Client: The target is the heme ABC exporter ATP-binding protein CcmA, from Hyphomicrobiales.

Target sequence: MKLSINGLSFSYEDKIIFDGLSLNLSSEKISVLIGQNGVGKSTLLRIIAGLEEQDKGKITLSNNSNEQILIRGNISYLGHKLALKENLSVHENINFWEKFYNCVITDNHHKELAIDKLLNRKIRDLSQGQKKKVALLRILMSNKKIWLLDEPLSNLDEQAANYFKNTFMSKVSDHKLILITSHTKLNMKNESSIYIGEDA

Starting minibinder: LNPNAEDLIPYEAVFYKLEEELEKHGELTDEIIARVFKKFFSKVPKDASKEDLLNNKILFLLLVYFYSPEKITEELIKKYL

Backbone model:
Amino acid sequence: MKLSINGLSFSYEDKIIFDGLSLNLSSEKISVLIGQNGVGKSTLLRIIAGLEEQDKGKITLSNNSNEQILIRGNISYLGHKLALKENLSVHENINFWEKFYNCVITDNHHKELAIDKLLNRKIRDLSQGQKKKVALLRILMSNKKIWLLDEPLSNLDEQAANYFKNTFMSKVSDHKLILITSHTKLNMKNESSIYIGEDA
Amino acid sequence: LNPNAEDLIPYEAVFYKLEEELEKHGELTDEIIARVFKKFFSKVPKDASKEDLLNNKILFLLLVYFYSPEKITEELIKKYL
């Protein structure tokens, strides 16, 4: 699969964020969008996810036969906010998303992330790193063709970060198109770095 | 829910938008729910099947339930379904 961004323009509250941005992303590698905060990394993900609408330009998804595929139904998205119900327990959040996506998260994910000990805790009582682990399980449950992940490894301990890096690399073998934002390179085998907004 | 129904709207964007509105306003009013529905469902292709539309509307209401279960009344259900 290939995601093509052609001539993308977007302004927010009179600030120009993008002015003719063009990118080509492939499912053969994990695309890592690298830049400082405020340069438009999260904004680009929000536009692709359908939360924001670009002012100009086109975003197209195509398969290996160059047939266009709808983007709108094929996205798994982790934004800056984690889309967790703060007043519900970890178990209650997971259970809702399992039913919503009609899937079951295996016990291995729970134990490898140390989530099995947190199931009865309310989301509000978790650290940011613990909340992010739970939110990343939602991405595994949604399991769409395009993964848009806004700094998915920040605030994670080393074990959790390595677990998700291995997961992302396995999903490239499953032909997922993965776009991750980061401040730095993530040092994954099939990583492709894209630098943005150094002029901001 | 029909697991074979086509996803016509970006549900990941929908629940982020609902979360943003809830945080900003402290509640999901009927007006807010209608505005979010229009934002995403206005872009659904006109040739979408009746079954796909119904399934996507049910999924939308499930997301409203996730954030504001008290808003899911018979009146609201009749309005959207």
């Amino acid at each position: 699969m290939k995601l093509s961004i052609n001539g993308l323009s977007f302004s927010y509250e009179d600030k120009i964020i993008f002015d003719g941005l063009s990118l080509n992303l492939s499912s053969e590698k994990i695309s890592v969008l690298i830049g400082q905060n405020g340069v438009g990394k999260s904004t680009l993900l929000r536009i692709i996810a359908g939360l924001e609408e670009q002012d100009k330009g086109k975003i197209t998804l195509s398969n290996n036969s160059n047939e266009q595929i709808l983007i709108r139904g094929n996205i798994s998205y982790l934004g800056h906010k984690l889309a967790l119900k703060e007043n519900l327990s970890v178990h209650e959040n997971i259970n809702f998303w399992e039913k919503f996506y009609n899937c079951v998260i295996t016990d291995n994910h729970h134990k490898e992330l140390a989530i099995d000990k947190l199931l009865n805790r309310k989301i509000r009582d978790l650290s940011q790193g613990q909340k992010k682990k739970v939110a990343l399980l939602r991405i595994l449950m949604s399991n769409k063709k395009i993964w848009l992940l806004d700094e998915p490894l920040s605030n994670l301990d080393e074990q959790a970060a390595n677990y998700f890096k291995n997961t992302f690399m396995s999903k490239v073998s499953d032909h997922k198109l993965i776009l991750i934002t980061s401040h730095t390179k993530l040092n994954m085998k099939n990583e492709s770095s894209i630098y943005i907004g150094e002029d901001a | 829910l029909n697991p074979n129904a086509e996803d016509l709207i970006p549900y990941e964007a929908v629940f982020y938008k609902l979360e943003e509105e809830l945080e900003k306003h402290g509640e999901l009013t009927d007006e807010i729910i209608a505005r979010v529905f229009k934002k995403f469902f206005s872009k659904v292709p006109k040739d979408a099947s009746k079954e796909d539309l119904l399934n996507n509307k049910i999924l939308f209401l499930l997301l409203v339930y996730f954030y504001s279960p008290e808003k899911i009344t018979e009146e609201l259900i009749k309005k959207y379904l």

Consultant: All structures and binding outcomes here are computed predictions, not measurements.

Client: Hypothetically, would D7Q+I9E+F15V+F66L make this binder worse or better?

Consultant: Worse, by prediction. On helix 1, V15 loses phenylalanine's packing against target W97 and R138; on helix 3, L66 also loses W97. In the loop, Q7 trades a salt bridge to target K144 for a hydrogen bond, while E9 pairs with target R72. Lost aromatic packing may be the cost, though no mutation is isolated.

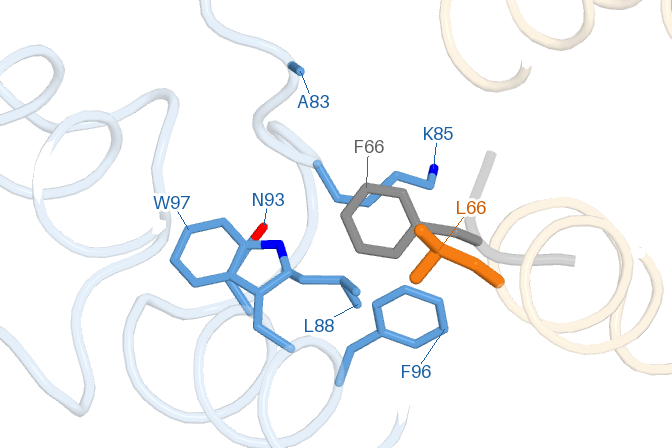
F66L near target K85, F96 and W97, with the old side chain gray, the new orange and target residues blue. Only one of the repeated predictions is pictured each time, with dashes for its possible hydrogen bonds; only those that persist from model to model count as bonds in the text.

Client: Does E19S give better affinity than the start?

Consultant: Yes, better predicted affinity. On helix 1, glutamate only grazes target K81, A83 and L84. Serine settles against A83, and binder Y67 gains a hydrogen bond to that residue's backbone. The smaller side chain probably fits this target loop more easily. This mutant becomes the working design.

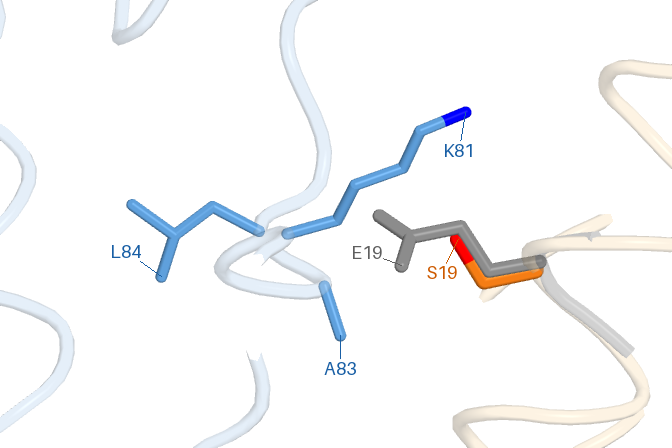
E19S beside target K81, A83 and L84.

Client: Does the Y67F mutant retain less affinity than the working design?

Consultant: No, it is predicted to retain about the same. Removing this helix 3 hydroxyl removes the bond to target A83, while the binder's backbone still bonds to target K85. The hydroxyl seems dispensable, so its bond probably doesn't explain the benefit of E19S. Y67 stays.

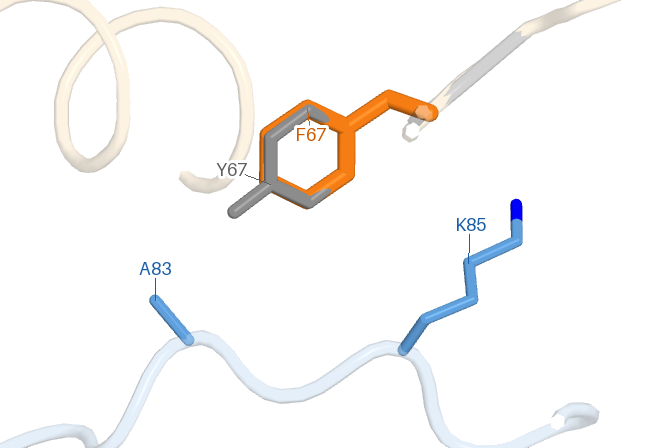
Y67F beside target A83 and K85.

Client: Tell me whether E6V+Y11M+A13L+L59Y affects binding.

Consultant: It seems to: modelled binding weakens. Loop residue V6 has no lasting contact, and M11 and Y59 still meet target F100. On helix 1, L13 extends beyond target L51 to A49 and Y77, while binder E12 and Y16 lose hydrogen bonds to the backbones of target Y77 and G79, respectively. Leucine's bulk might displace the helix, but any of these mutations could contribute.

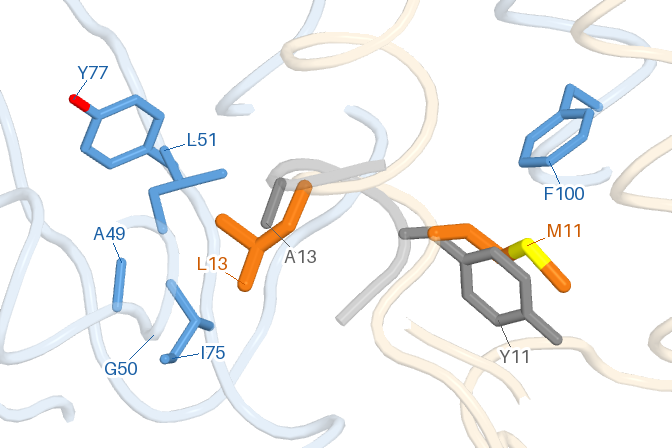
A13L and Y11M with target A49, L51, Y77 and F100.

Client: Does L59H improve complementarity at the interface?

Consultant: Yes, predicted binding improves. Like leucine, this helix 3 histidine rests against target F100, but its ring also hydrogen-bonds to that residue's backbone. Combining packing with polarity plausibly suits the spot. L59H joins the working design.

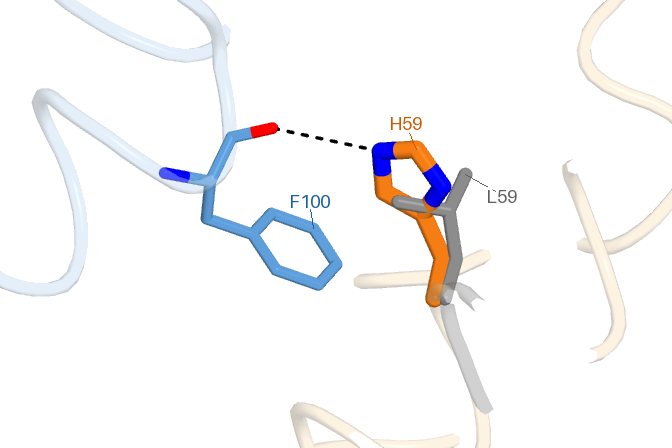
L59H beside target F100.

Client: Would D7T+E12D+Y16Q+L63I make binding worse or better?

Consultant: Better, in the prediction. On helix 1, the shorter D12 keeps glutamate's salt bridge to target R138 and hydrogen bonds to Y101 and the Y77 backbone, and also bonds to target S142. Q16 covers less surface than tyrosine but still reaches target L51, Y77 and the K81 backbone. Loop residue T7 hydrogen-bonds to target K144 in place of a salt bridge, and I63 on helix 3 keeps target F100 while losing F96 and W97.

Aspartate may fit its polar site more snugly, but the credit can't be divided. All four mutations enter the working design.

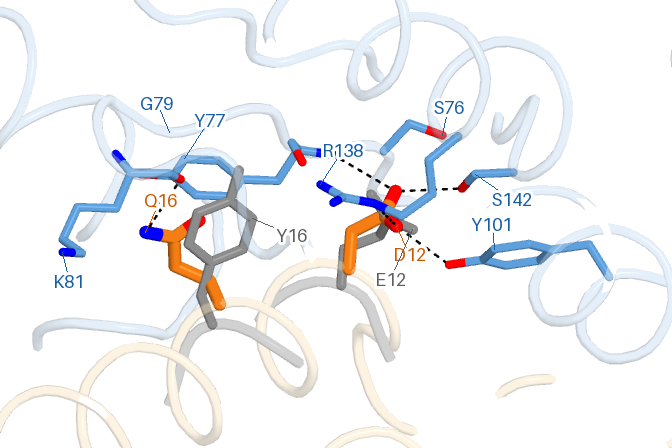
Y16Q and E12D with target Y77, K81, Y101, R138 and S142.

Client: Does D12W+S19F+V44E+L62W give better affinity than the working design?

Consultant: No, far poorer predicted affinity, and the binder sits differently. W12 abandons aspartate's polar network for target R72, and W62 on helix 3 moves from target F100 to L51 and Y77. Neither F19 nor loop residue E44 holds a stable contact. The large rings probably cannot fit the earlier arrangement.

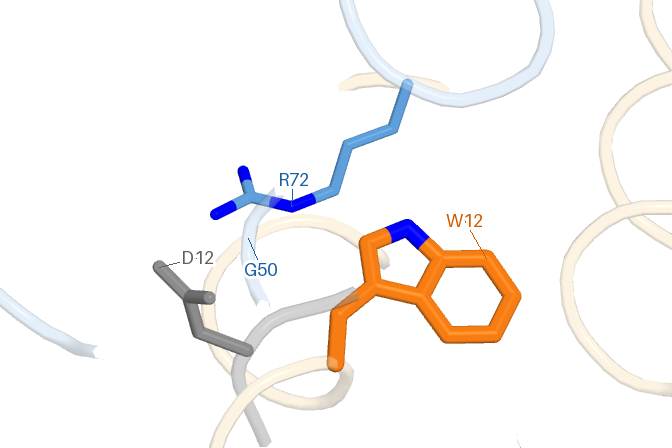
D12W near target G50 and R72, with the old binder laid onto the new pose.

Client: Does S19D+E23H+H59E+F66R retain less affinity?

Consultant: Yes, it is expected to retain less. On helix 1, H23 loses the salt bridge to target K81, while D19 still meets target A83. On helix 3, E59 stays against target F100 and R66 hydrogen-bonds to target N93, but binder L62 loses F100 and Y67 loses its backbone bond to target K85. New charges may sit poorly on this largely aromatic patch.

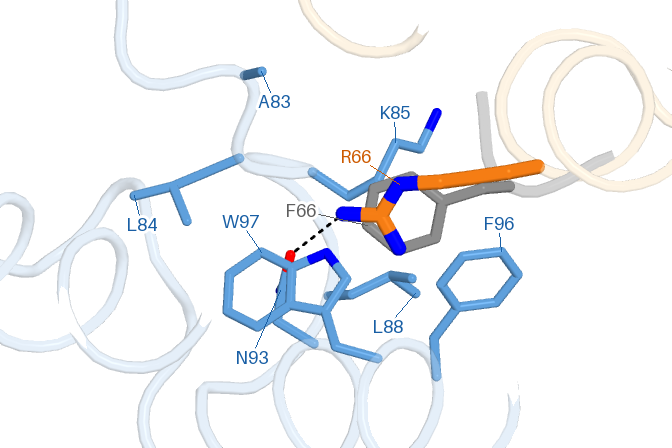
F66R among target K85, N93, F96 and W97.

Client: Does Y67F affect binding in the current working design?

Consultant: It doesn't appear to, by prediction. Phenylalanine loses the hydrogen bond to target A83 but preserves the packing there and the backbone bond to target K85. Again the hydroxyl looks optional, and the working design keeps Y67.

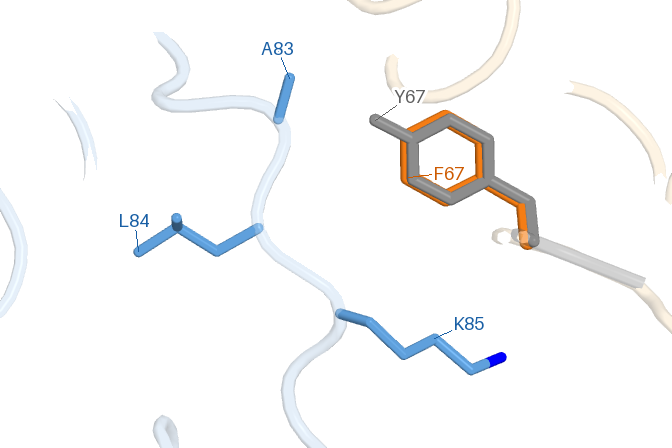
Y67F with target A83, L84 and K85.

Client: Does D12Y improve the fit to the target?

Consultant: No, computed binding worsens. Tyrosine lies against target A49, I75 and Y77 and bonds to the A49 backbone, but gives up aspartate's polar links to target Y77, Y101, R138 and S142. This single mutation suggests that the ring's contacts cannot replace the small acid's network.

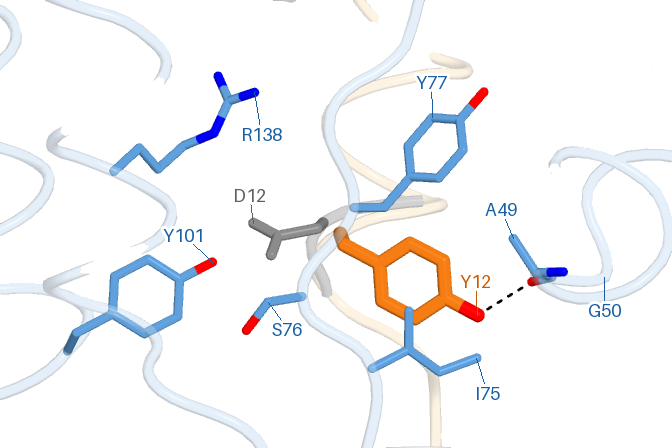
D12Y among target A49, I75, Y77, Y101 and R138.

Client: Hypothetically, would D12N+E23H+K43R+F66M bind worse or better?

Consultant: Far worse, as predicted. No reliable placement emerges, so new contacts can't explain it. The mutations remove the charges that pair with target R138 and K81 and the ring that meets target F96, and alter helix 2's partner for target E53. Those changes may add up; D12N alone can't be blamed.

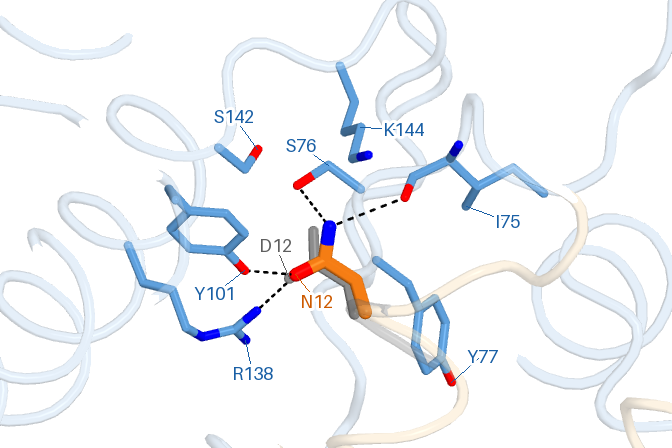
D12N with target Y77, Y101, R138 and S142.

Client: Does E20Y give better affinity?

Consultant: No, about equal predicted affinity. This helix 1 glutamate forms a salt bridge with target R46, whereas tyrosine finds no consistent partner. The bridge apparently adds little, as is common when water competes for charged groups. E20 stays.

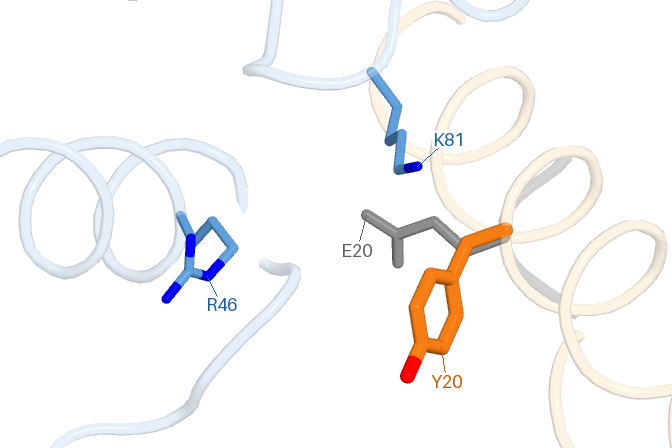
E20Y near target R46 and K81.

Client: Does the E23D mutant retain less affinity?

Consultant: No, modelled affinity is about the same. The shorter acid on helix 1 no longer lies against target K81 but keeps the salt bridge, so either length seems acceptable. The working design keeps E23.

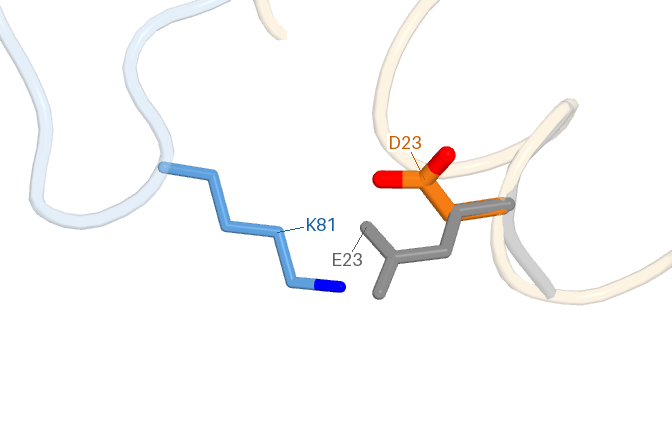
E23D beside target K81.

Client: Tell me whether K43Q affects binding.

Consultant: It doesn't appear to in the prediction. On helix 2, lysine's salt bridge to target E53 gives way to hydrogen bonds with target R72 and the G50 backbone, plus packing against R72. These may compensate, or neither arrangement may matter much. K43 stays.

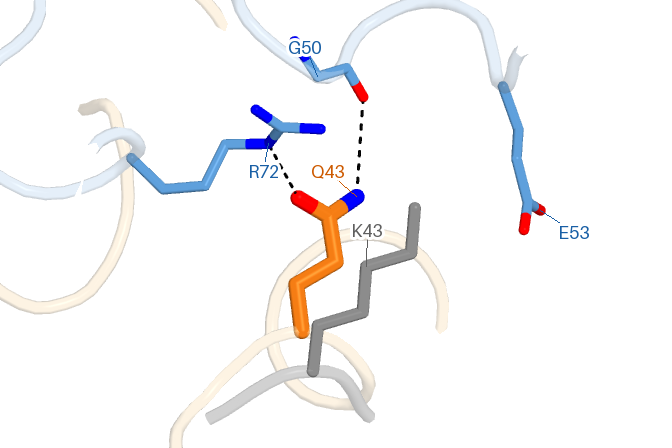
K43Q with target G50, E53 and R72.

Client: Does I9D+Q16I+L22Q+K43Y improve complementarity?

Consultant: No, predicted binding worsens greatly. On helix 1, I16 still meets target L51 and Y77, but its side chain cannot hydrogen-bond to the K81 backbone; Q22, like leucine, only brushes target K85. Y43 loses the bridge to target E53. In the loop, D9 pairs with target K144 while binder T7 loses its bond there. Losing glutamine's polar tip at position 16 is a plausible contributor, though not an isolated one.

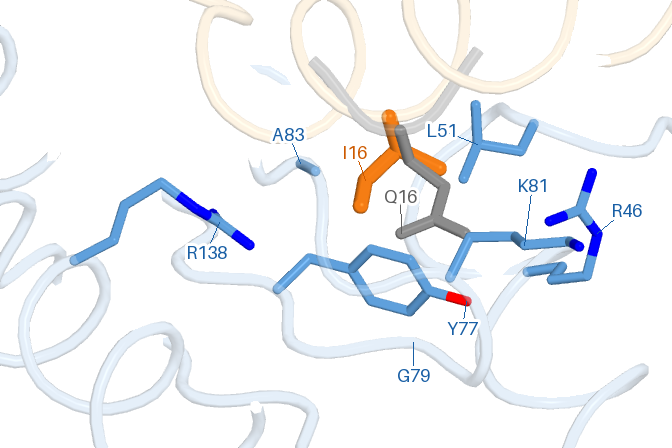
Q16I among target L51, Y77, G79 and K81.

Client: Which design ranks best overall?

Consultant: The working design carrying D7T+E12D+Y16Q+E19S+L59H+L63I, predicted to bind far better than the start, with a confidently modelled interface.

Its sequence: LNPNAETLIPYDAVFQKLSEELEKHGELTDEIIARVFKKFFSKVPKDASKEDLLNNKIHFLLIVYFYSPEKITEELIKKYL

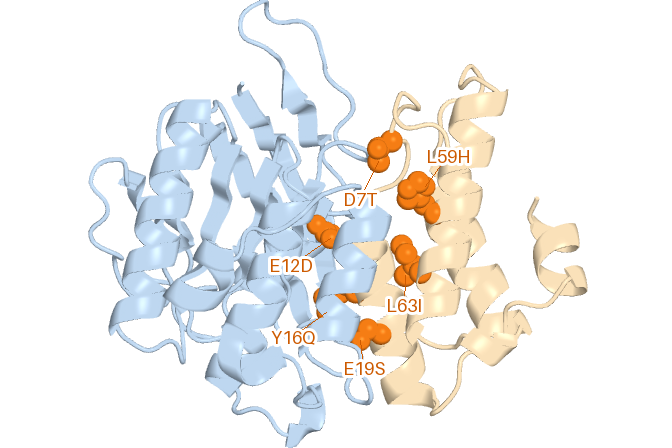
The whole final complex, with the target pale blue, the binder pale orange and side chains that differ from the start as orange spheres.

Client: What does this target want from a binder?

Consultant: On helix 1, the predictions favor a small acid at position 12, facing target Y77, Y101, R138 and S142, and serine at 19 against target A83. On helix 3, they favor histidine at 59 beside target F100, although its backbone hydrogen bond comes and goes between models.

Less certainly, because the evidence comes from combined mutations, they favor phenylalanines at 15 and 66 against the target's F96 and W97 patch, a small residue at 13, and a side chain at 16 that can hydrogen-bond to the target's K81 backbone. Binder Y11, L62 and I63 complete the hydrophobic cover over target F100.

Binder positions 20, 23, 43 and 67 each tolerate the single substitution tried. The predictions argue against a bulky ring at 12 and, more tentatively, against stripping polarity from 16 or adding charges at 59 and 66.